# Fitting a minibinder to a MazG helix and loop

An asparagine stands out at this site, in a loop just past two glycines and just before a proline. Leading up to it is a helix that mixes hydrophobic side chains with glutamates. The target is the putative catalytic core domain-containing MazG NTP pyrophosphohydrolase from Actinomadura, and the binder is an 83-residue miniprotein.

Target sequence: MFENAETVGPPTLSLNAVMTTEPAARPAEPCDGFWEDTARIRAGYLAEVPTQTLVLKVAEEVGEVAEAYIGMTGGNPRKGVHKNRSDVLDELADVILAAAVPMVDLAGGAAQAEAHLARRLGIVSARDVAAPPVTPHPPE

Starting binder: GLSAKEKKEPAEALIKDIIANPPQNKKDAEELMKLVDDEIKFFERLLKEAKDEDDKEHYEIAIHKLKPIYMTLAGMKEDFENN

Co-folded model of the target and the binder:
């Protein structure tokens, strides 16, 4: 269970990592227990949900982000601003949560999903930001 | 006729139904892709003709919600082809 969505950015201490029975050899992470909690949710009340539905939920939540963002920026002049930053943050958090669940399935467990995300973060962090090429993919 | 909001409600119901009952084979995925594509094209026509900004917003939102579903179904279709 996430304790504080506003602090998901830079690592902050998790109560699980700091308050557990064993000191970790590595620095504590701000979302320690996140993948274990995600795996419990998947095994619990989502146990009977097919992985395909979990993946489709990610697609749905992306659409909800677009709706909230349009509402926040006043894209419709007649409605004006009718969503706020918190609404967009809620939908973005829902994308993250929705994606984490099938990651546990596809990676084969909480530890494996965590490792996969860490590898992707390492790749993204190492990219040359000066002028990364855009992969050609025509607009739809 | 129906307002832009009321036109969008059946599209959102289609998305919810797909999520609850995902395709189980290539043929189902192809059929759902066609239904979703038809809805996208319907809203694209409405958006092109729309004059009211509230209507435009609703049609844009509908399209943005449908397209990720279409792409995900396309991925599932490919997965069924590869078994």
């Amino acid at each position: 269970m996430f304790e504080n969505a506003e602090t998901v950015g830079p690592p902050t201490l998790s109560l699980n990592a700091v308050m557990t029975t064993e000191p970790a050899a590595r620095p504590a992470e701000p979302c320690d227990g996140f993948w274990e909690d995600t795996a419990r949710i998947r095994a619990g009340y989502l146990a009977e949900v097919p992985t395909q539905t979990l993946v489709l939920k990610v697609a749905e939540e992306v659409g909800e982000v677009a709706e909230a963002y349009i509402g926040m920026t006043g894209g419709n002049p007649r409605k004006g601003v009718h969503k706020n930053r918190s609404d967009v943050l809620d939908e973005l958090a829902d994308v993250i949560l929705a994606a984490a669940v099938p990651m546990v399935d596809l990676a084969g467990g909480a530890a494996q999903a965590e490792a996969h995300l860490a590898r992707r973060l390492g790749i993204v962090s190492a990219r040359d930001v000066a002028a990364p090429p855009v992969t050609p993919h025509p607009p739809e | 006729g129906l307002s832009a909001k009321e036109k969008k409600e059946p599209a959102e119901a289609l998305i919810k139904d797909i999520i609850a009952n995902p395709p189980q084979n290539k043929k189902d995925a192809e059929e759902l892709m066609k239904l979703v594509d038809d809805e996208i094209k319907f809203f694209e026509r409405l958006l092109k003709e729309a004059k009211d900004e509230d209507d435009k917003e609703h049609y844009e939102i509908a399209i943005h919600k449908l397209k990720p579903i279409y792409m995900t179904l396309a991925g599932m279709k490919e997965d069924f082809e590869n078994n």

Every structure and outcome here is a computational prediction, and none comes from an assay. All swaps are in the binder. Each mutant is built on, and compared with, the baseline: the best design so far.

1. Q: What do p.His58Asn, p.Ile61Phe and p.Thr72Val do in helix 3?

A: The mutant scores far below the baseline. The original histidine hydrogen-bonds to target Lys79, the isoleucine rests against target Glu67, and the threonine against target Leu56. The mutant cannot be placed reliably, so there are no new contacts to single out a cause.

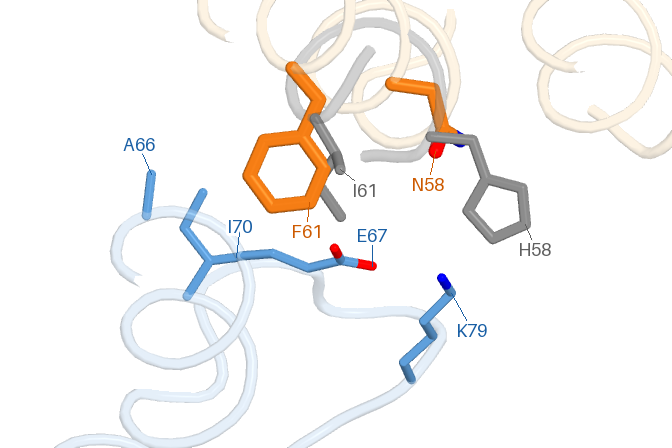
Swaps p.Ile61Phe and p.His58Asn near target Glu67, Ile70 and Lys79, with old side chains gray, new ones orange and target residues blue. Dashes in these pictures mark polar contacts in a single prediction; the text counts only contacts that most of the models share.

2. Q: How about p.Lys8Ala and p.Ile18Asn in helix 1, with p.Glu53Ile and p.Ile61Val in helix 3?

A: These are predicted to diminish binding sharply. Binder Ile53 gains packing on target Asn76 and Pro77, and Val61 still meets target Glu67. However, polar Asn18 only grazes target Leu56, Ala8 drops a faint contact with Glu67, and binder Glu12 now sits near target Glu64. Lost hydrophobic contact and charge repulsion may outweigh the gain.

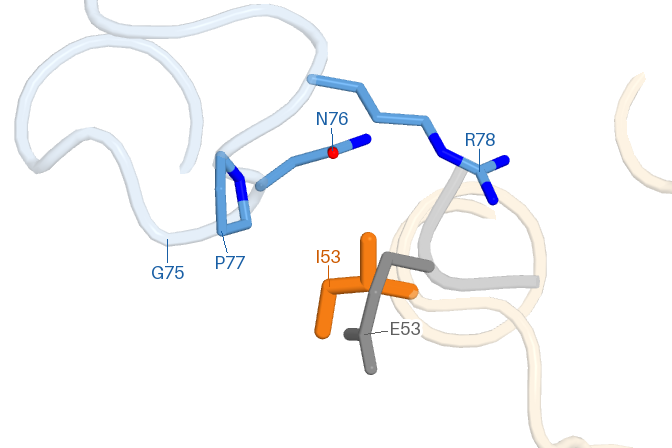
Swap p.Glu53Ile beside target Asn76 and Pro77.

3. Q: What happens with p.Lys8Leu, p.Glu53Asp, p.Ile61Leu and p.Lys67Leu?

A: The mutant ranks far lower. In the baseline, binder Ile61 packs against target Glu67, Lys8 and Glu53 only brush the target, and Lys67 has no lasting contact. Removing two lysines could be unhelpful opposite an acidic helix, but no dependable pose emerges to check this.

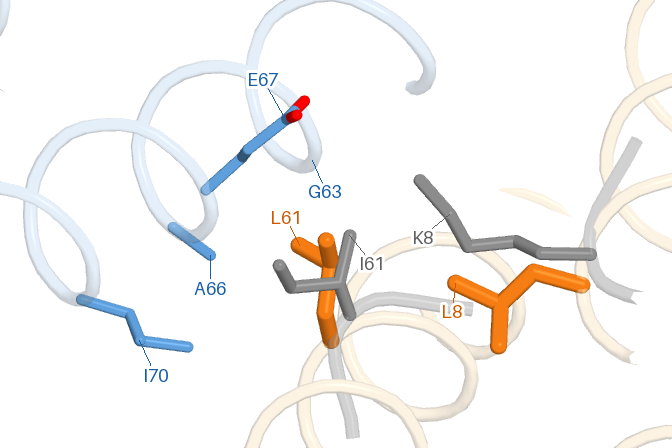
Swaps p.Ile61Leu and p.Lys8Leu near target Ala66, Glu67 and Ile70.

4. Q: Where do p.Ile19Val, p.Leu32Phe, p.Glu53Tyr and p.His64Ala take the design?

A: It is expected to be a stronger binder, and becomes the baseline. In helix 1, Val19 keeps the isoleucine's backbone hydrogen bond to target Thr53 and its packing on Leu56, Lys57 and Glu60. Binder Ile15 now reaches Glu60 too. Tyr53 skims the target loop, Ala64 loosens the histidine's contact with target Ala66, and Phe32, in helix 2, stays off the interface. Smaller side chains may help the helices settle together, though no swap is isolated.

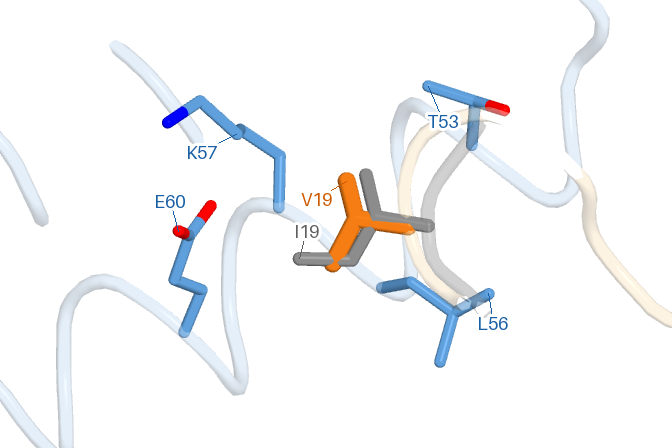
Swap p.Ile19Val against target Thr53, Leu56, Lys57 and Glu60.

5. Q: What follows from p.Lys65Glu, p.Pro68Gly and p.Ile69Met, midway along helix 3?

A: The result scores far below the baseline, with no trustworthy pose. Binder Lys65 forms salt bridges with target Glu64 and Glu67, so a glutamate there would plausibly be repelled. The other swaps replace two residues that cover target Ala59, and may also contribute.

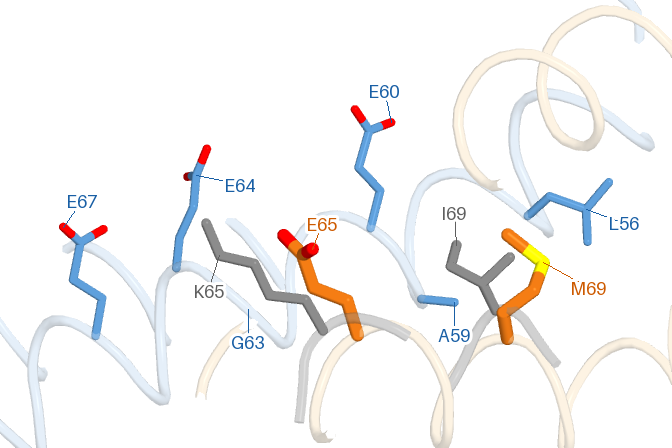
Swaps p.Lys65Glu and p.Ile69Met facing target Ala59, Glu64 and Glu67.

6. Q: How do p.Pro10Lys, p.Thr72Met and p.Glu78Val fare?

A: They are predicted to boost binding, and all three carry forward. Binder Thr72 packs only on target Leu56, whereas the longer, nonpolar Met72 spans Val55, Leu56 and Ala59. Binder Met76 also picks up Val55, although Ile18 slips from Leu56. Covering this hydrophobic patch is a likely explanation, but Lys10 and Val78, neither in steady contact, could help through the fold.

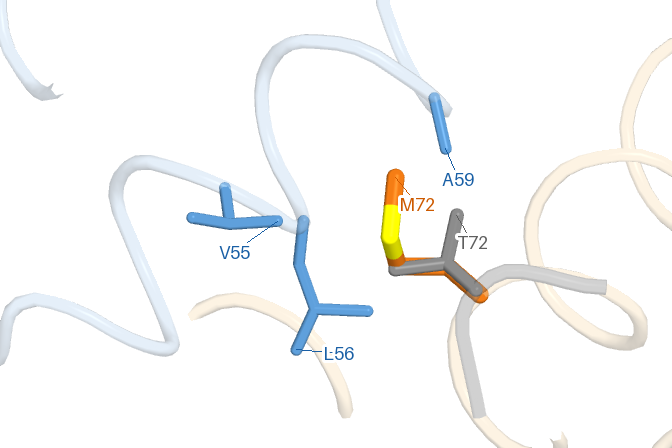
Swap p.Thr72Met over target Val55, Leu56 and Ala59.

7. Q: What is the effect of p.Lys16Tyr, p.Asp54Glu and p.Ile61Met?

A: The mutant ranks about level, and the baseline stays. Binder Met61 meets target Glu67 and Ile70 just as isoleucine does. Tyr16 gives up a salt bridge to target Glu60, and Glu54 loses the hydrogen bond to target Asn76. The contacts do not explain why these losses cost so little.

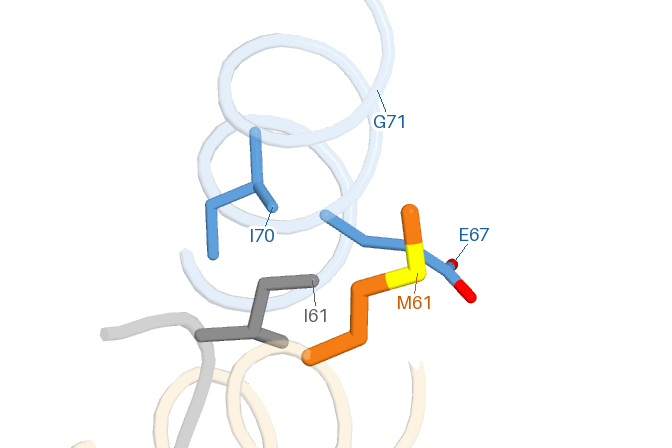
Swap p.Ile61Met near target Glu67 and Ile70.

8. Q: And p.His58Asp, p.Ile61Val and p.Phe80Tyr, all in helix 3?

A: This mutant scores above the baseline and replaces it. Binder Val61 preserves the packing on target Glu67 and Ile70 with one carbon fewer. Asp58 drops a marginal contact with target Lys79, while Tyr80 just reaches target Gln52. Such small shifts offer no clear reason for the gain. Val61 also appears in mutant 2, so its company evidently matters.

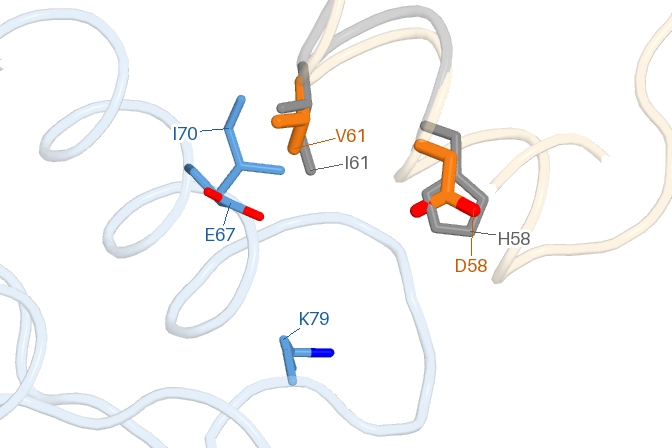
Swaps p.Ile61Val and p.His58Asp near target Glu67, Ile70 and Lys79.

9. Q: What comes of p.Glu57Asp, p.Val61Pro and p.Ala64Val?

A: The design is expected to be a weaker binder. Binder Glu57 packs on target Ile70 and His82 and hydrogen-bonds to Asn76 and His82. The shorter aspartate keeps Asn76 and finds a salt bridge to Lys79, but loses the other two partners. Pro61 also lets go of Ile70 and may strain helix 3. Val64's added packing on target Ala66 and Ile70 apparently cannot compensate.

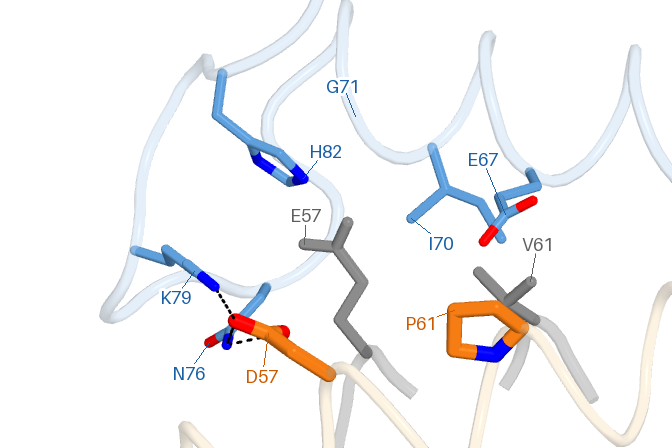
Swaps p.Glu57Asp and p.Val61Pro near target Ile70, Asn76, Lys79 and His82.

10. Q: How does the binder take p.Glu60Phe, p.Val61Arg and p.Met72Ile?

A: It ranks much lower, despite gaining contacts. Phe60 settles against target Ile70, Arg61 adds a salt bridge to target Glu67, and Ile72 keeps the methionine's partners. Meanwhile, binder Tyr53 leaves target Pro77, and binder Glu57 loses its hydrogen bond to Asn76. The bulkier residues may be nudging helix 3 away from the loop.

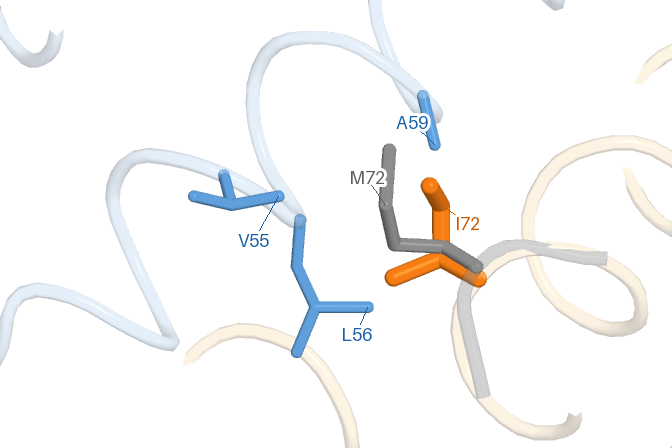
Swap p.Met72Ile over target Val55, Leu56 and Ala59.

11. Q: What about p.Ala20Tyr, p.Pro22Ala and p.Asp54Leu?

A: A large drop in binding is predicted, and the pose is uncertain. Leucine cannot reproduce binder Asp54's hydrogen bond to target Asn76 or its salt bridge to Arg78. At the site's other end, the binder loses the loop proline resting on target Gln52, and a bulky tyrosine replaces an alanine beside target Thr53. Any of these could matter.

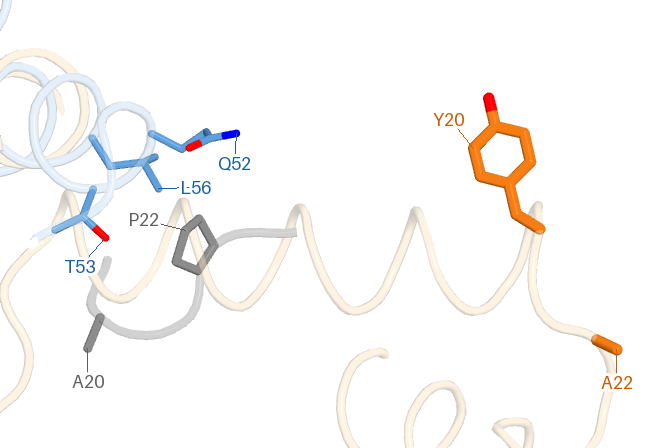
Swaps p.Pro22Ala and p.Ala20Tyr near target Gln52 and Thr53, with the mutant overlaid on the baseline's pose.

12. Q: Where do p.Tyr53Phe, p.Glu57Pro and p.Ala64Val land?

A: They score far below the baseline. Binder Pro57 retains none of the glutamate's contacts, and Phe53 holds target Asn76 but loses Pro77. Val64 packs on target Ala66, while binder Val19 and Val61 lose Glu60 and Ile70, respectively. Proline has no polar side chain and can disturb a helix, making it a reasonable suspect.

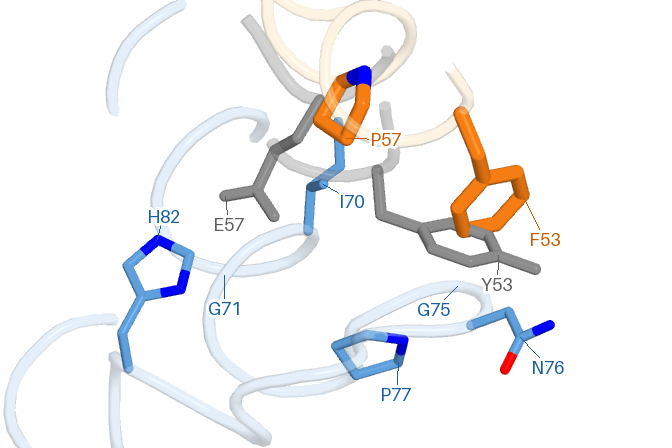
Swaps p.Glu57Pro and p.Tyr53Phe near target Ile70, Asn76, Pro77 and His82.

13. Q: What do p.Asp54Glu, p.Glu57Asp and p.Pro68Trp bring?

A: The mutant is expected to be a much weaker binder. Both acidic positions keep their charge, yet their hydrogen bonds to the target loop disappear, along with the Arg78 salt bridge. Binder Trp68 reaches only the proline's partners, target Ala59 and Val62. Side-chain length may matter here, although mutant 7 tolerates Glu54 and the tryptophan's bulk could share the blame.

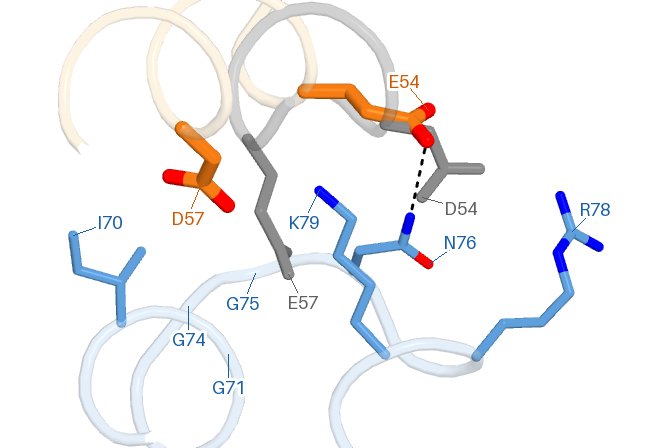
Swaps p.Glu57Asp and p.Asp54Glu near target Ile70, Asn76 and Arg78.

14. Q: How do p.Lys8Glu, p.Ala20Gly, p.Ala64Asn and p.Met72Tyr compare?

A: They rank far lower and yield no reliable pose. Binder Lys8 now has a salt bridge to target Glu67, which charge reversal would undo. Tyrosine may fit the target's Val55 patch less well than flexible methionine. The two alanines make only light contact, though glycine could loosen helix 1.

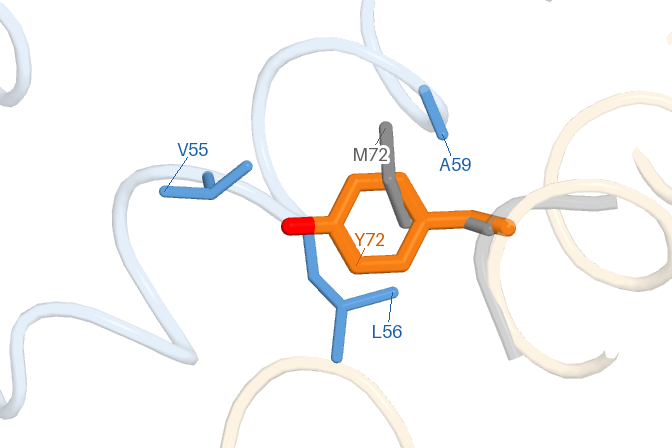
Swap p.Met72Tyr near target Val55, Leu56 and Ala59.

15. Q: What results from p.Ile18Leu, p.Tyr53Ala and p.Glu57Asp?

A: The set is predicted to diminish binding. Binder Leu18 grazes target Leu56 as before. Ala53 trades packing on target Asn76 and Pro77 for a backbone hydrogen bond to Asn76, and Asp57 again misses target Ile70 and His82. A new salt bridge from binder Asp52 to target Arg78 seemingly fails to offset these losses.

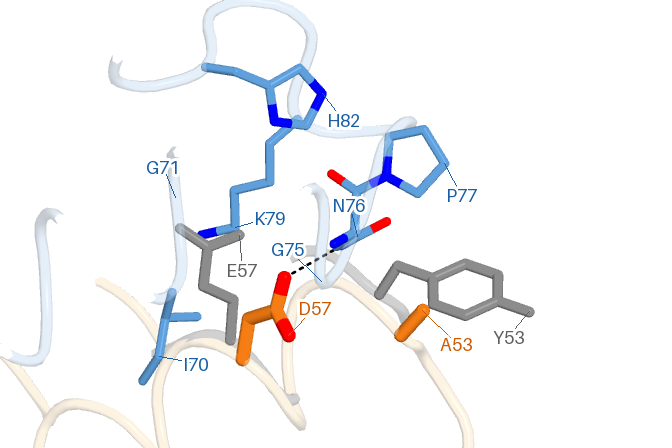
Swaps p.Glu57Asp and p.Tyr53Ala near target Ile70, Asn76, Pro77 and His82.

16. Q: What happens when p.Glu57Pro joins p.Glu60Met and p.Met72Tyr?

A: The mutant scores far below the baseline, and its placement is unresolved. Binder Glu60 only brushes target Ile70, but the other swaps alter both the loop hydrogen bonds and the hydrophobic patch. Each also appears in another low-ranking mutant, though neither is tested alone.

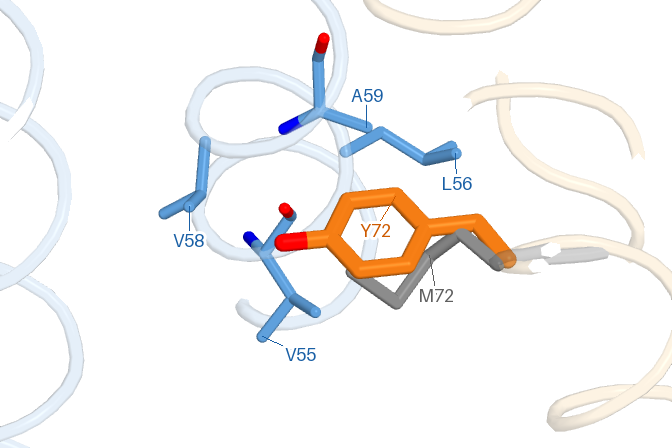
Swap p.Met72Tyr near target Val55, Leu56 and Ala59, with the mutant overlaid on the baseline's pose.

The best design overall is mutant 8, which also carries the swaps from mutants 4 and 6. It ranks far above the starting binder, with a confidently predicted interface.

Final binder: GLSAKEKKEKAEALIKDIVANPPQNKKDAEEFMKLVDDEIKFFERLLKEAKDYDDKEDYEVAIAKLKPIYMMLAGMKVDYENN

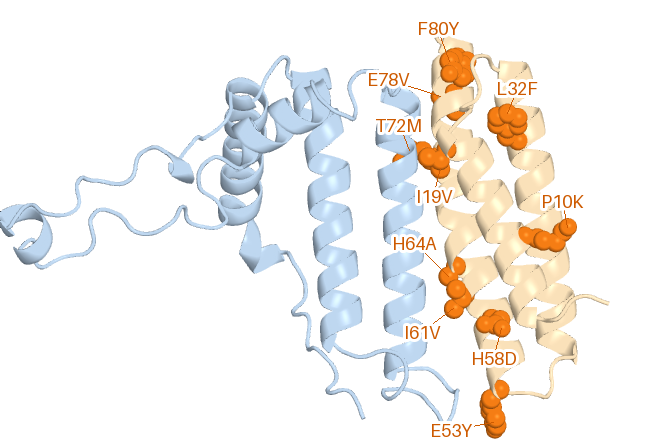
The final complex, with the target pale blue, the binder pale orange and side chains that differ from the start as orange spheres.

So what does this target want? Since swaps come in groups, preferences at single positions remain inferences. Over the target's Val55, Leu56 and Ala59, the predictions favor nonpolar cover: binder Met72, supported by Val19, Pro68, Ile69 and Met76. Opposite target Glu64 and Glu67 they favor positive charge, supplied by binder Lys65 and Lys8. Beside target Ile70 they favor a modest hydrophobic residue such as binder Val61, with a small Ala64 nearby.

At the target's loop, the favored arrangement has binder Tyr53 against Asn76 and Pro77, Asp54 engaging Asn76 and Arg78, and Glu57 reaching both Asn76 and His82. The predictions argue against acids at binder positions 8 and 65, aspartate or proline at 57, tyrosine at 72, and added bulk around 60 and 61 that comes at the expense of the loop contacts.